Interviewer: The target is protein rep from Gammaproteobacteria: VRHCPICQWRFSLRWQAHFYHSLPRVAADYPDARWLFLTLTVRNCPITELGDTLTVMNAAFQRLKDRKEFRGVLGWVRTTEVTRGKDGSAHPHFHTLLMVSPSMLSGDGYVKHARWVELWRDCLRVE

The starting minibinder is: MPFGLFIIRVTAEIIEALQEGNYKEAEKIFEKYKKEYDPDSDDSSIKDIFQGLYQLIKIFMKKNQ

In silico complex, binder last:
């Protein structure tokens, strides 16, 4: 696929500027929306395996978007951060900001942070 | 790490404070990171990002008046 906005977001300040330009308008248009921040990680991996690890994480995120708990998400932006352990290993992170619909404030659609972590773990296991 | 790769994390910190009504904390976070990324830079993308965050803070403060 040519260009998912998230893939381009990793390295482009111009793309980020466009997002931040629209963000206040979106917040004003959806004053009851809630905003959630998720950091989704895996265990450190050798730097030589980082590409494969990111591929696994991307597939897991696609599965996460298909979960019923994701239905109330109105929009999201994801960035990738890779940090280095003291041993030179890679520790990839997905930093994801979610805007969720007001209907999720009524209870059953609300997903606590701990539940998001559990869902991520399930999505990584490829069942 | 590059400025653009972590700015979403900064945004989340600001929004979390705003959603709890902690407007002073949100402004403190904003000013801290703005100072670290000195506006003497000619990069208009960085200026646009911080302007967007500033306006976001104002939107939240306005709806709680």
């Amino acid at each position: 696929v040519r260009h998912c906005p998230i893939c381009q977001w990793r390295f482009s300040l111009r793309w980020q500027a466009h997002f931040y330009h629209s963000l206040p308008r979106v917040a004003a248009d959806y004053p009851d929306a809630r905003w959630l921040f998720l950091t989704l990680t895996v265990r450190n991996c050798p730097i030589t395996e980082l590409g494969d690890t990111l591929t696994v994480m991307n597939a897991a995120f696609q599965r996460l978007k298909d979960r019923k708990e994701f239905r109330g998400v109105l929009g999201w932006v994801r960035t990738t951060e890779v940090t280095r352990g003291k041993d030179g290993s890679a520790h990839p992170h997905f930093h994801t900001l979610l805007m969720v619909s007001p209907s999720m404030l009524s209870g059953d659609g609300y997903v606590k942070h701990a539940r998001w972590v559990e869902l991520w773990r399930d999505c990584l296991r490829v069942e | 790490m590059p400025f653009g790769l972590f700015i979403i994390r900064v945004t989340a910190e600001i929004i979390e404070a705003l959603q709890e009504g902690n407007y002073k904390e949100a402004e403190k976070i904003f000013e801290k990171y703005k100072k670290e990324y000195d506006p003497d830079s000619d990069d208009s993308s960085i200026k646009d990002i911080f302007q967007g965050l500033y306006q976001l803070i104002k939107i939240f403060m306005k709806k709680n008046q």

Designer: Every structure and change in binding here is predicted by computation, not measured.

Interviewer: The first mutant changes binder alanine 12 to valine, isoleucine 49 to lysine and glycine 52 to leucine. On the target, the alanine touches Phe37, the isoleucine meets Gln16, Ala17 and Tyr20, and the glycine grazes Tyr20 and Pro24. Is recognition compromised?

Designer: Yes, severely, in the prediction. No reliable pose emerges. Burying a charge or crowding target Tyr20 could be responsible.

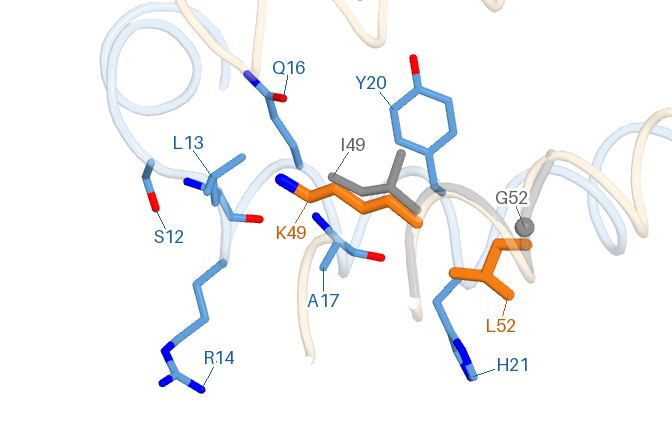
Isoleucine 49 to lysine and glycine 52 to leucine, overlaid on the parent pose near target Tyr20, with old side chains gray, new ones orange and target residues blue. Dashes in these pictures mark polar contacts in a single prediction; the description keeps to bonds found in a majority of the models.

Interviewer: Binder Leu5 only brushes target Gln16 and Thr79. Does leucine 5 to proline make it stick better?

Designer: Yes, predicted binding improves, and proline enters the parent sequence. It rests against target Thr79 and Glu81. Proline often suits the start of a helix and may steady this one.

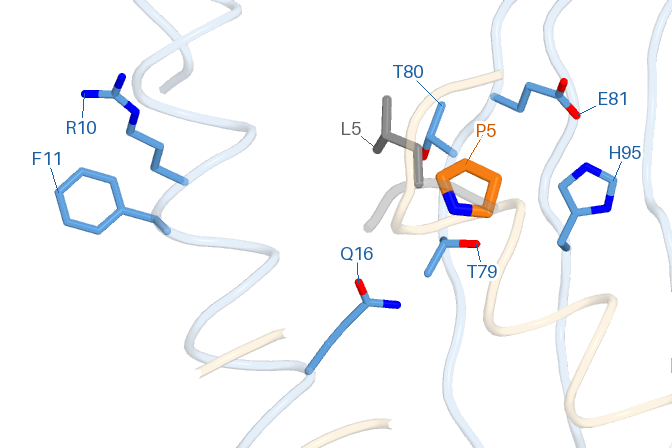
Leucine 5 to proline, near target Thr79 and Glu81.

Interviewer: Binder Ala12 touches target Phe37. Will the alanine 12 to phenylalanine mutant bind worse?

Designer: No, about equally, by prediction, so the parent sequence stays. The ring also reaches target Trp35, Leu36 and Leu97, without evident benefit.

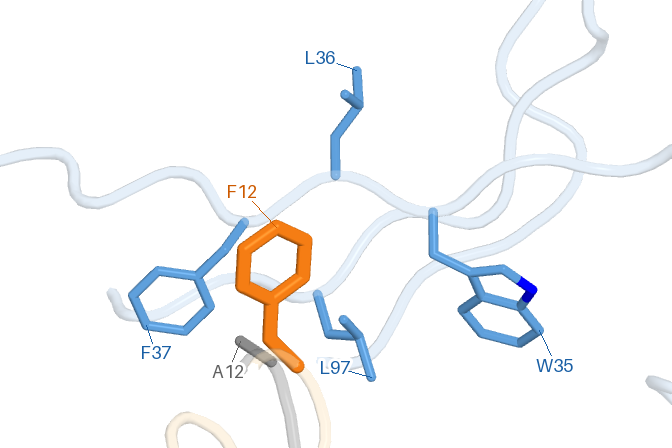
Alanine 12 to phenylalanine, near target Trp35, Leu36, Phe37 and Leu97.

Interviewer: Estimate the effect of isoleucine 8 to serine, threonine 11 to tryptophan and isoleucine 49 to asparagine. All three originals touch target Tyr20, the threonine with a hydrogen bond.

Designer: They likely impair binding greatly, leaving no trustworthy pose. Two hydrophobic side chains turn polar and a small hydrogen-bonding one turns bulky, plausibly spoiling the fit around that tyrosine.

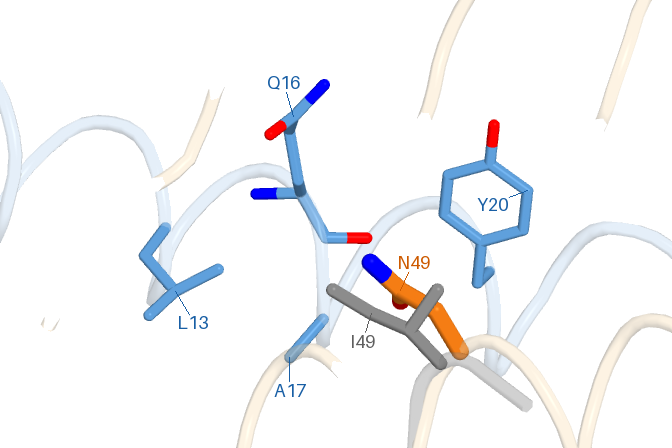
Isoleucine 49 to asparagine, overlaid on the parent pose near target Gln16, Ala17 and Tyr20.

Interviewer: Take isoleucine 8 to leucine, serine 45 to aspartate and aspartate 48 to isoleucine. The first contacts target Tyr20, Phe37, Val77 and Thr79, the second meets Leu13, and the third hardly reaches Ala17. Stronger binder, weaker or unchanged?

Designer: Stronger, as modelled, and all three carry forward. Binder Leu8 trades target Tyr20 for His95 and Leu97, Asp45 adds target Ala17, and Ile48 covers target Ala17 and His21. Binder Arg9 leaves target Phe37. Better hydrophobic coverage may explain the gain, though no substitution is isolated.

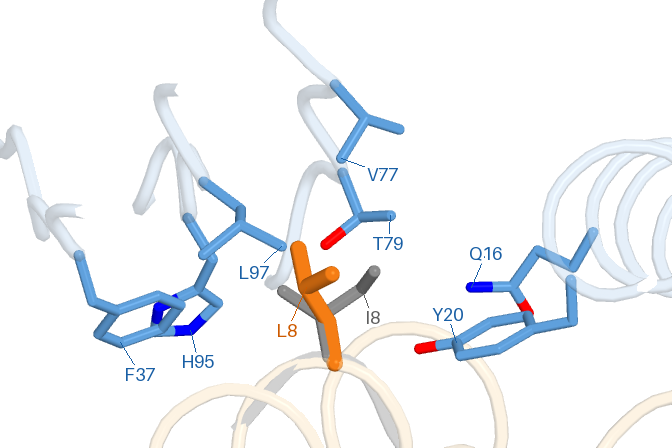
Isoleucine 8 to leucine, near target Phe37, Val77, His95 and Leu97.

Interviewer: Next come isoleucine 48 to phenylalanine, isoleucine 49 to valine and lysine 63 to glutamate. The isoleucines lie along the target helix, and the lysine hydrogen-bonds to target Pro31's backbone. Is affinity lost?

Designer: Yes, predicted affinity falls. The phenylalanine keeps only target Ala17 and the valine only Tyr20. Glutamate, unable to donate to a backbone carbonyl, loses the hydrogen bond. Any of these could contribute.

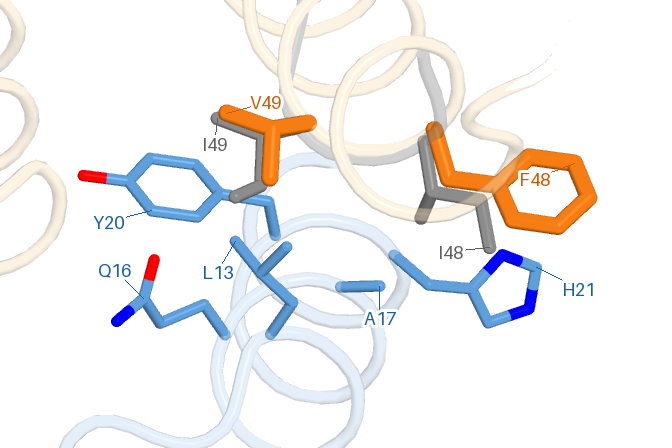
Isoleucine 48 to phenylalanine and isoleucine 49 to valine, near target Ala17, Tyr20 and His21.

Interviewer: Do alanine 12 to phenylalanine, isoleucine 59 to valine and lysine 63 to arginine compromise recognition? On the target, the alanine meets Phe37, the isoleucine Pro24, Ala27 and Ala28, and the lysine Pro31.

Designer: No, computed recognition improves, and all three join the parent sequence. Valine keeps the same partners, phenylalanine adds target Leu36 and Leu97, and arginine hydrogen-bonds to the target backbone at both Ala27 and Pro31. That double bonding may help, and phenylalanine alone is neutral in the earlier parent, but the gain belongs to the combination.

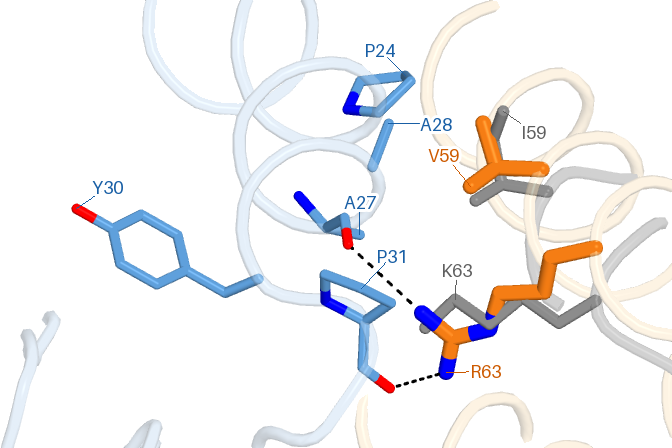
Isoleucine 59 to valine and lysine 63 to arginine, near target Ala27 and Pro31.

Interviewer: Do arginine 9 to glutamine, phenylalanine 12 to isoleucine and isoleucine 15 to tryptophan tighten binding? The first two touch target Phe37, the third Trp35.

Designer: No, predicted binding is much worse. Tryptophan gains contacts, including a hydrogen bond to target Ala33's backbone, but glutamine scarcely reaches Phe37 and isoleucine misses Leu36. Binder Gln19 also loses its bond to target Arg34. The large ring may displace its neighbours.

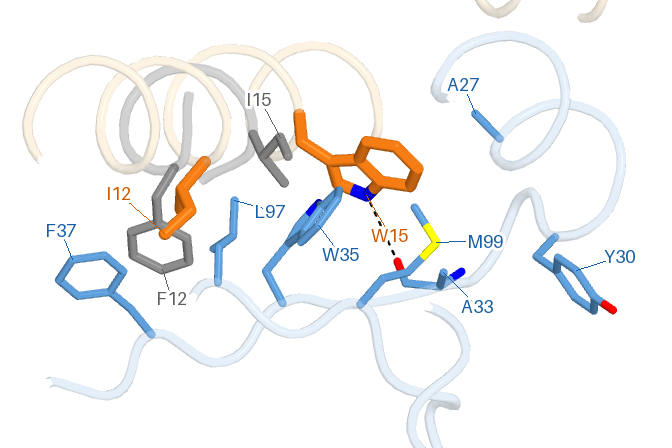
Phenylalanine 12 to isoleucine and isoleucine 15 to tryptophan, near target Trp35 and Phe37.

Interviewer: Will binding be worse with glycine 4 to leucine, isoleucine 15 to leucine and tyrosine 54 to aspartate? The glycine skims target Gln16 and Thr79, the isoleucine meets Trp35, and the tyrosine has no consistent partner.

Designer: No, it is expected to be about equal, and the parent sequence stays. Binder Leu4 reaches target Ser12, Leu13 and Gln16, and Leu15 adds target Leu97. Losses elsewhere may offset these gains.

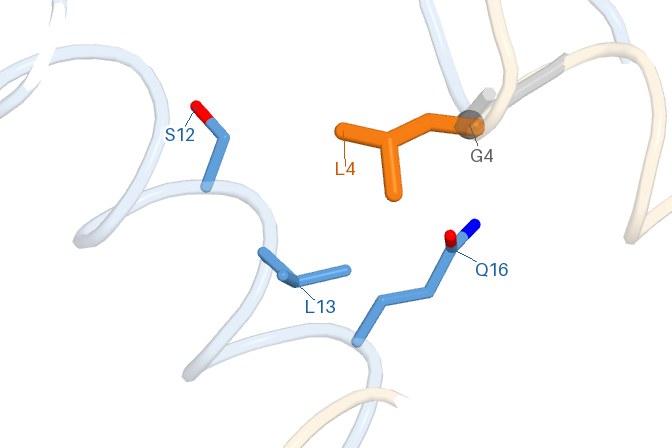
Glycine 4 to leucine, near target Ser12, Leu13 and Gln16.

Interviewer: What is your estimate for threonine 11 to tyrosine, phenylalanine 12 to tyrosine and glutamine 19 to valine? The threonine hydrogen-bonds to target Tyr20, the phenylalanine contacts Leu36, Phe37 and Leu97, and the glutamine bonds to Arg34 and Trp35's backbone.

Designer: Binding is likely far weaker. Without a dependable pose, crowding and lost hydrogen bonds are only possible explanations.

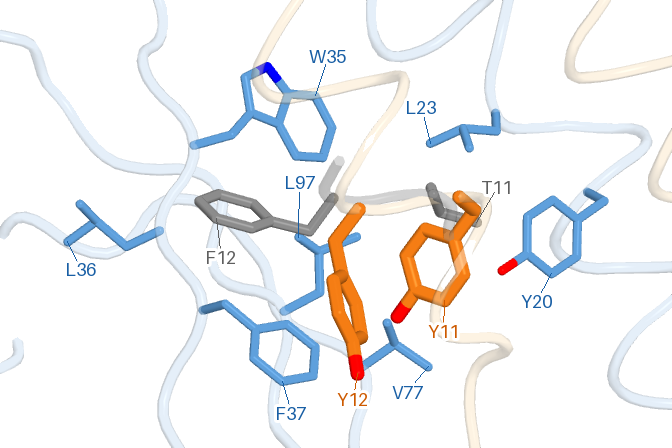
Threonine 11 to tyrosine and phenylalanine 12 to tyrosine, overlaid on the parent pose near target Tyr20 and Phe37.

Interviewer: How would you classify isoleucine 7 to methionine, leucine 8 to phenylalanine and isoleucine 46 to methionine? The originals contact the target's Tyr20, strand surface and Leu13, respectively.

Designer: As a weaker predicted binder. Binder Met7 keeps its backbone bond to target Tyr20 but loses the packing, while Met46 retains target Leu13. Binder Phe8 gains target Arg78 but abandons Phe37, His95 and Leu97, suggesting the ring fits less well than leucine.

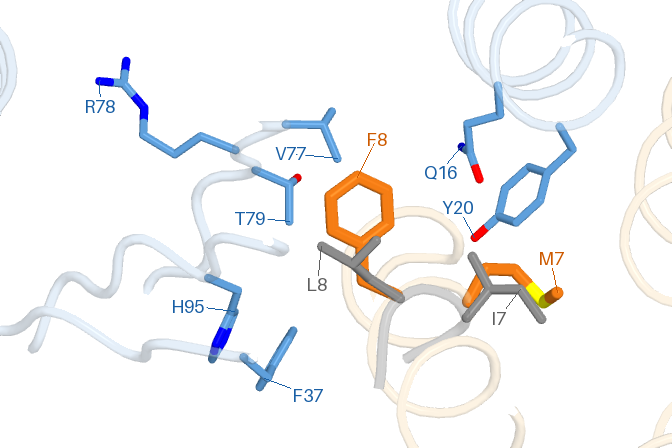
Isoleucine 7 to methionine and leucine 8 to phenylalanine, near target Tyr20 and Val77.

Interviewer: Do methionine 1 to isoleucine, glutamine 19 to methionine and valine 59 to methionine cost affinity? The first touches target Glu81, the second bonds to Arg34 and Trp35, and the third meets Pro24, Ala27 and Ala28.

Designer: Yes, modelled affinity drops sharply. The contacts with target Glu81 and Ala27 at positions 1 and 59 disappear. Binder Met19 touches target Arg34 but makes neither hydrogen bond, which may contribute.

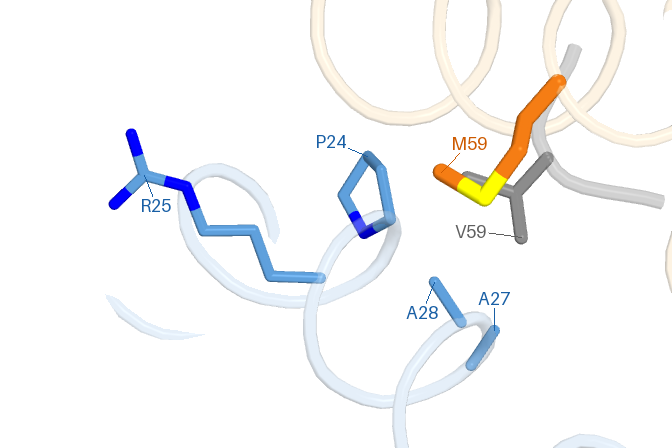
Valine 59 to methionine, near target Pro24, Ala27 and Ala28.

Interviewer: Does recognition suffer with glutamine 19 to alanine, leucine 53 to isoleucine and leucine 56 to alanine? The glutamine holds target Arg34 and Trp35, and the leucines touch Tyr20 and Leu23, respectively.

Designer: Yes, the predicted loss is large. Binder positions 53 and 56 keep their partners, but Ala19 has no lasting contact. The alanines probably leave too little side chain to bond or fill space.

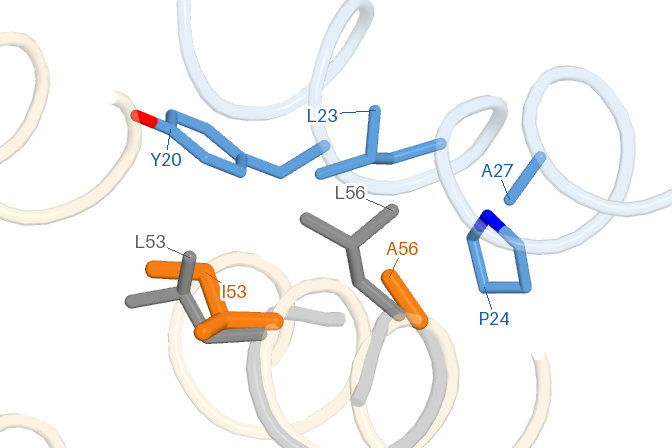
Leucine 53 to isoleucine and leucine 56 to alanine, near target Tyr20 and Leu23.

Interviewer: Does the binder stick better with proline 2 to valine, phenylalanine 3 to histidine and isoleucine 46 to proline? The first grazes target Glu81, and the others rest on Leu13.

Designer: No, computed binding worsens. None of the replacements holds a steady contact, and binder Asp43 loses its salt bridge to target Arg10. Uncovering hydrophobic Leu13 on the target is a plausible cost.

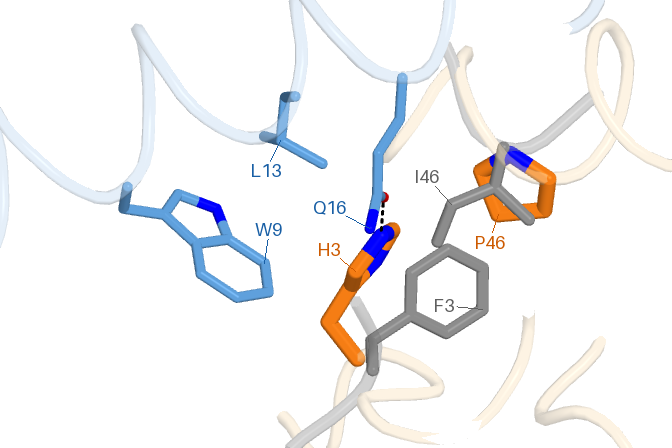
Phenylalanine 3 to histidine and isoleucine 46 to proline, near target Leu13.

Interviewer: Consider isoleucine 15 to valine, glutamine 19 to leucine and leucine 56 to phenylalanine. The first two contact target Trp35, the third Leu23. Will this mutant bind worse?

Designer: Yes, far worse, by prediction. Valine keeps target Trp35 and phenylalanine adds Ala27 and Trp35. However, binder position 19 loses both hydrogen bonds, and Arg63 loses its bond to target Pro31. Extra packing apparently cannot compensate.

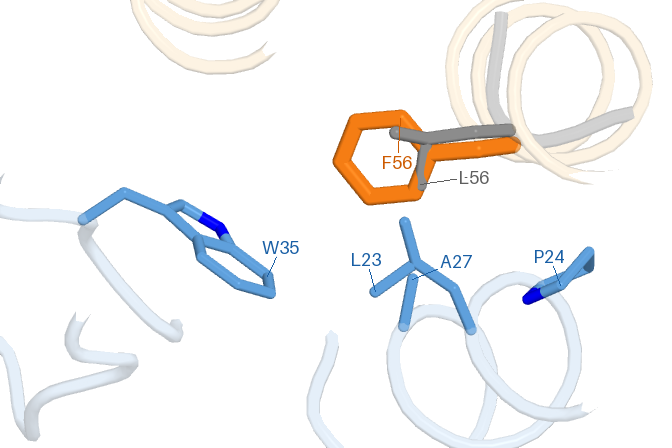
Leucine 56 to phenylalanine, near target Leu23, Ala27 and Trp35.

Interviewer: Estimate the effect of phenylalanine 3 to tyrosine, glutamine 19 to glycine and glycine 52 to lysine. The first touches target Leu13, the second bonds to Arg34 and Trp35, and the third brushes Tyr20 and Pro24.

Designer: They likely impair binding severely. Binder positions 3 and 19 lose their hold. Lysine meets target Tyr20, His21 and Pro24, while binder Ile48 and Ile49 shed contacts, perhaps because it wedges the helices apart.

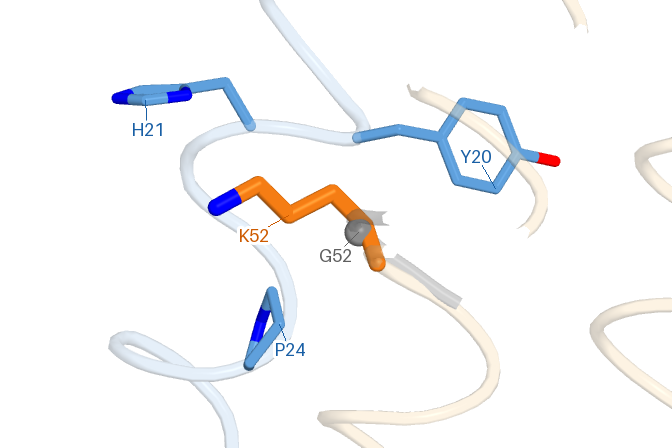
Glycine 52 to lysine, near target Tyr20, His21 and Pro24.

Interviewer: Binder Ile15 leans on target Trp35. Is isoleucine 15 to phenylalanine stronger, weaker or unchanged?

Designer: Essentially unchanged in the prediction, so isoleucine stays. The ring adds target Leu23 and Leu97, suggesting room for it but little reward.

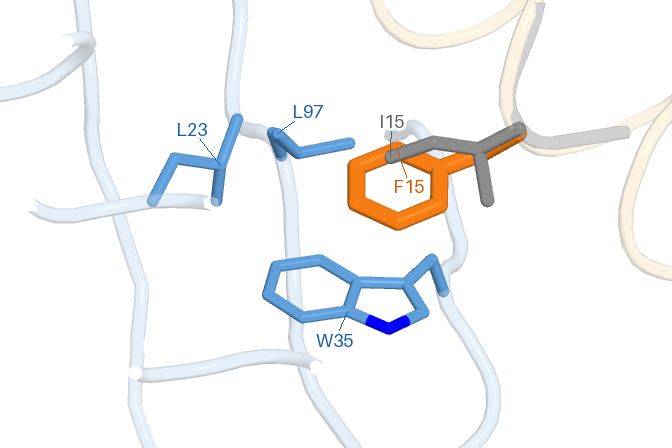
Isoleucine 15 to phenylalanine, near target Leu23, Trp35 and Leu97.

Interviewer: Is affinity lost with leucine 8 to tryptophan, phenylalanine 12 to tryptophan and aspartate 45 to tyrosine? The first two cover the target's strands, and the aspartate touches Leu13, Arg14 and Ala17.

Designer: Yes, expected affinity declines. Tyrosine adds target Arg10, but binder Trp8 misses target Thr79 and Trp12 misses target Leu97. The tryptophans may be too bulky together.

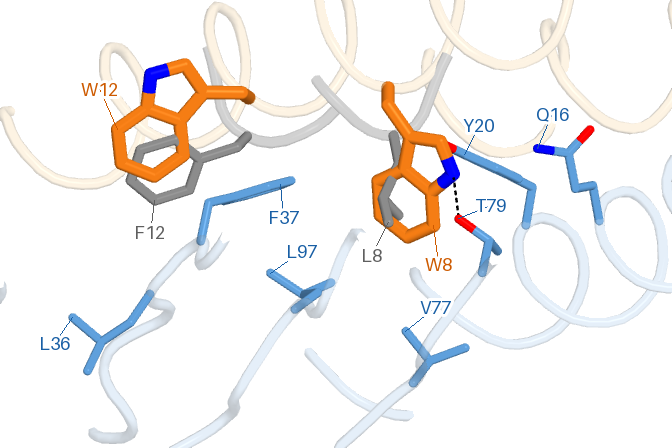
Leucine 8 to tryptophan and phenylalanine 12 to tryptophan, near target Phe37, Thr79 and Leu97.

Interviewer: Do glycine 4 to leucine, phenylalanine 6 to valine and glutamine 19 to histidine compromise recognition? The first two make little or no contact, while the glutamine bonds to target Arg34 and Trp35.

Designer: No, predicted recognition is about the same, and the parent sequence stays. Histidine touches target Arg34 without either hydrogen bond, so those bonds seem dispensable here. Leucine's contacts with target Ser12, Leu13 and Gln16 may compensate.

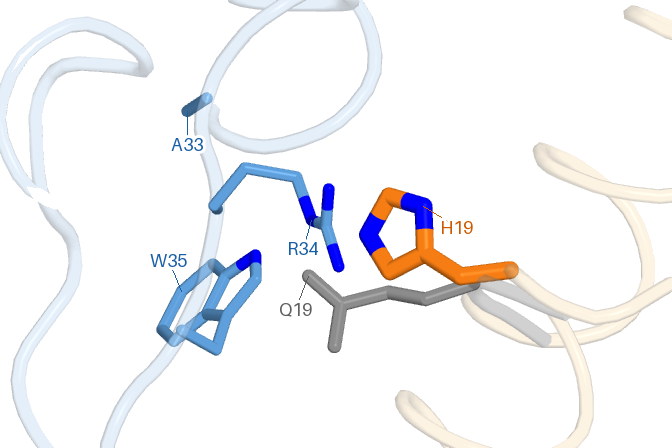
Glutamine 19 to histidine, near target Ala33, Arg34 and Trp35.

Interviewer: Which design is best overall?

Designer: The one carrying Pro5, Leu8, Phe12, Asp45, Ile48, Val59 and Arg63, predicted to bind far better than the start: MPFGPFILRVTFEIIEALQEGNYKEAEKIFEKYKKEYDPDSDDSDIKIIFQGLYQLIKVFMKRNQ

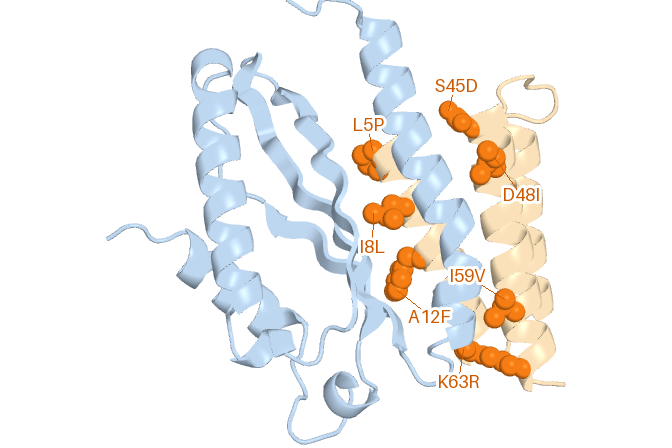
The final complex, with the target pale blue, the binder pale orange and substituted side chains as orange spheres.

Interviewer: What does this target want from a binder?

Designer: The predictions favor two helices with well-fitted hydrophobic side chains. Binder Leu8, Phe12 and Ile15 cover the target's strands, with some latitude at 12 and 15. Target Tyr20 is surrounded by binder Ile7, Ile49, Leu53 and hydrogen-bonding Thr11, while binder Phe3, Ile46, Ile48, Leu56 and Val59 follow the target's helical surface.

They also favor proline at binder position 5 and hydrogen-bond donors at 19 and 63. Though the evidence comes from combined substitutions, they argue against nonpolar residues or glycine at 19, polar ones at 8 or 49, large rings at 8 or 11, and bulk at 52. More contact alone does not ensure better predicted binding.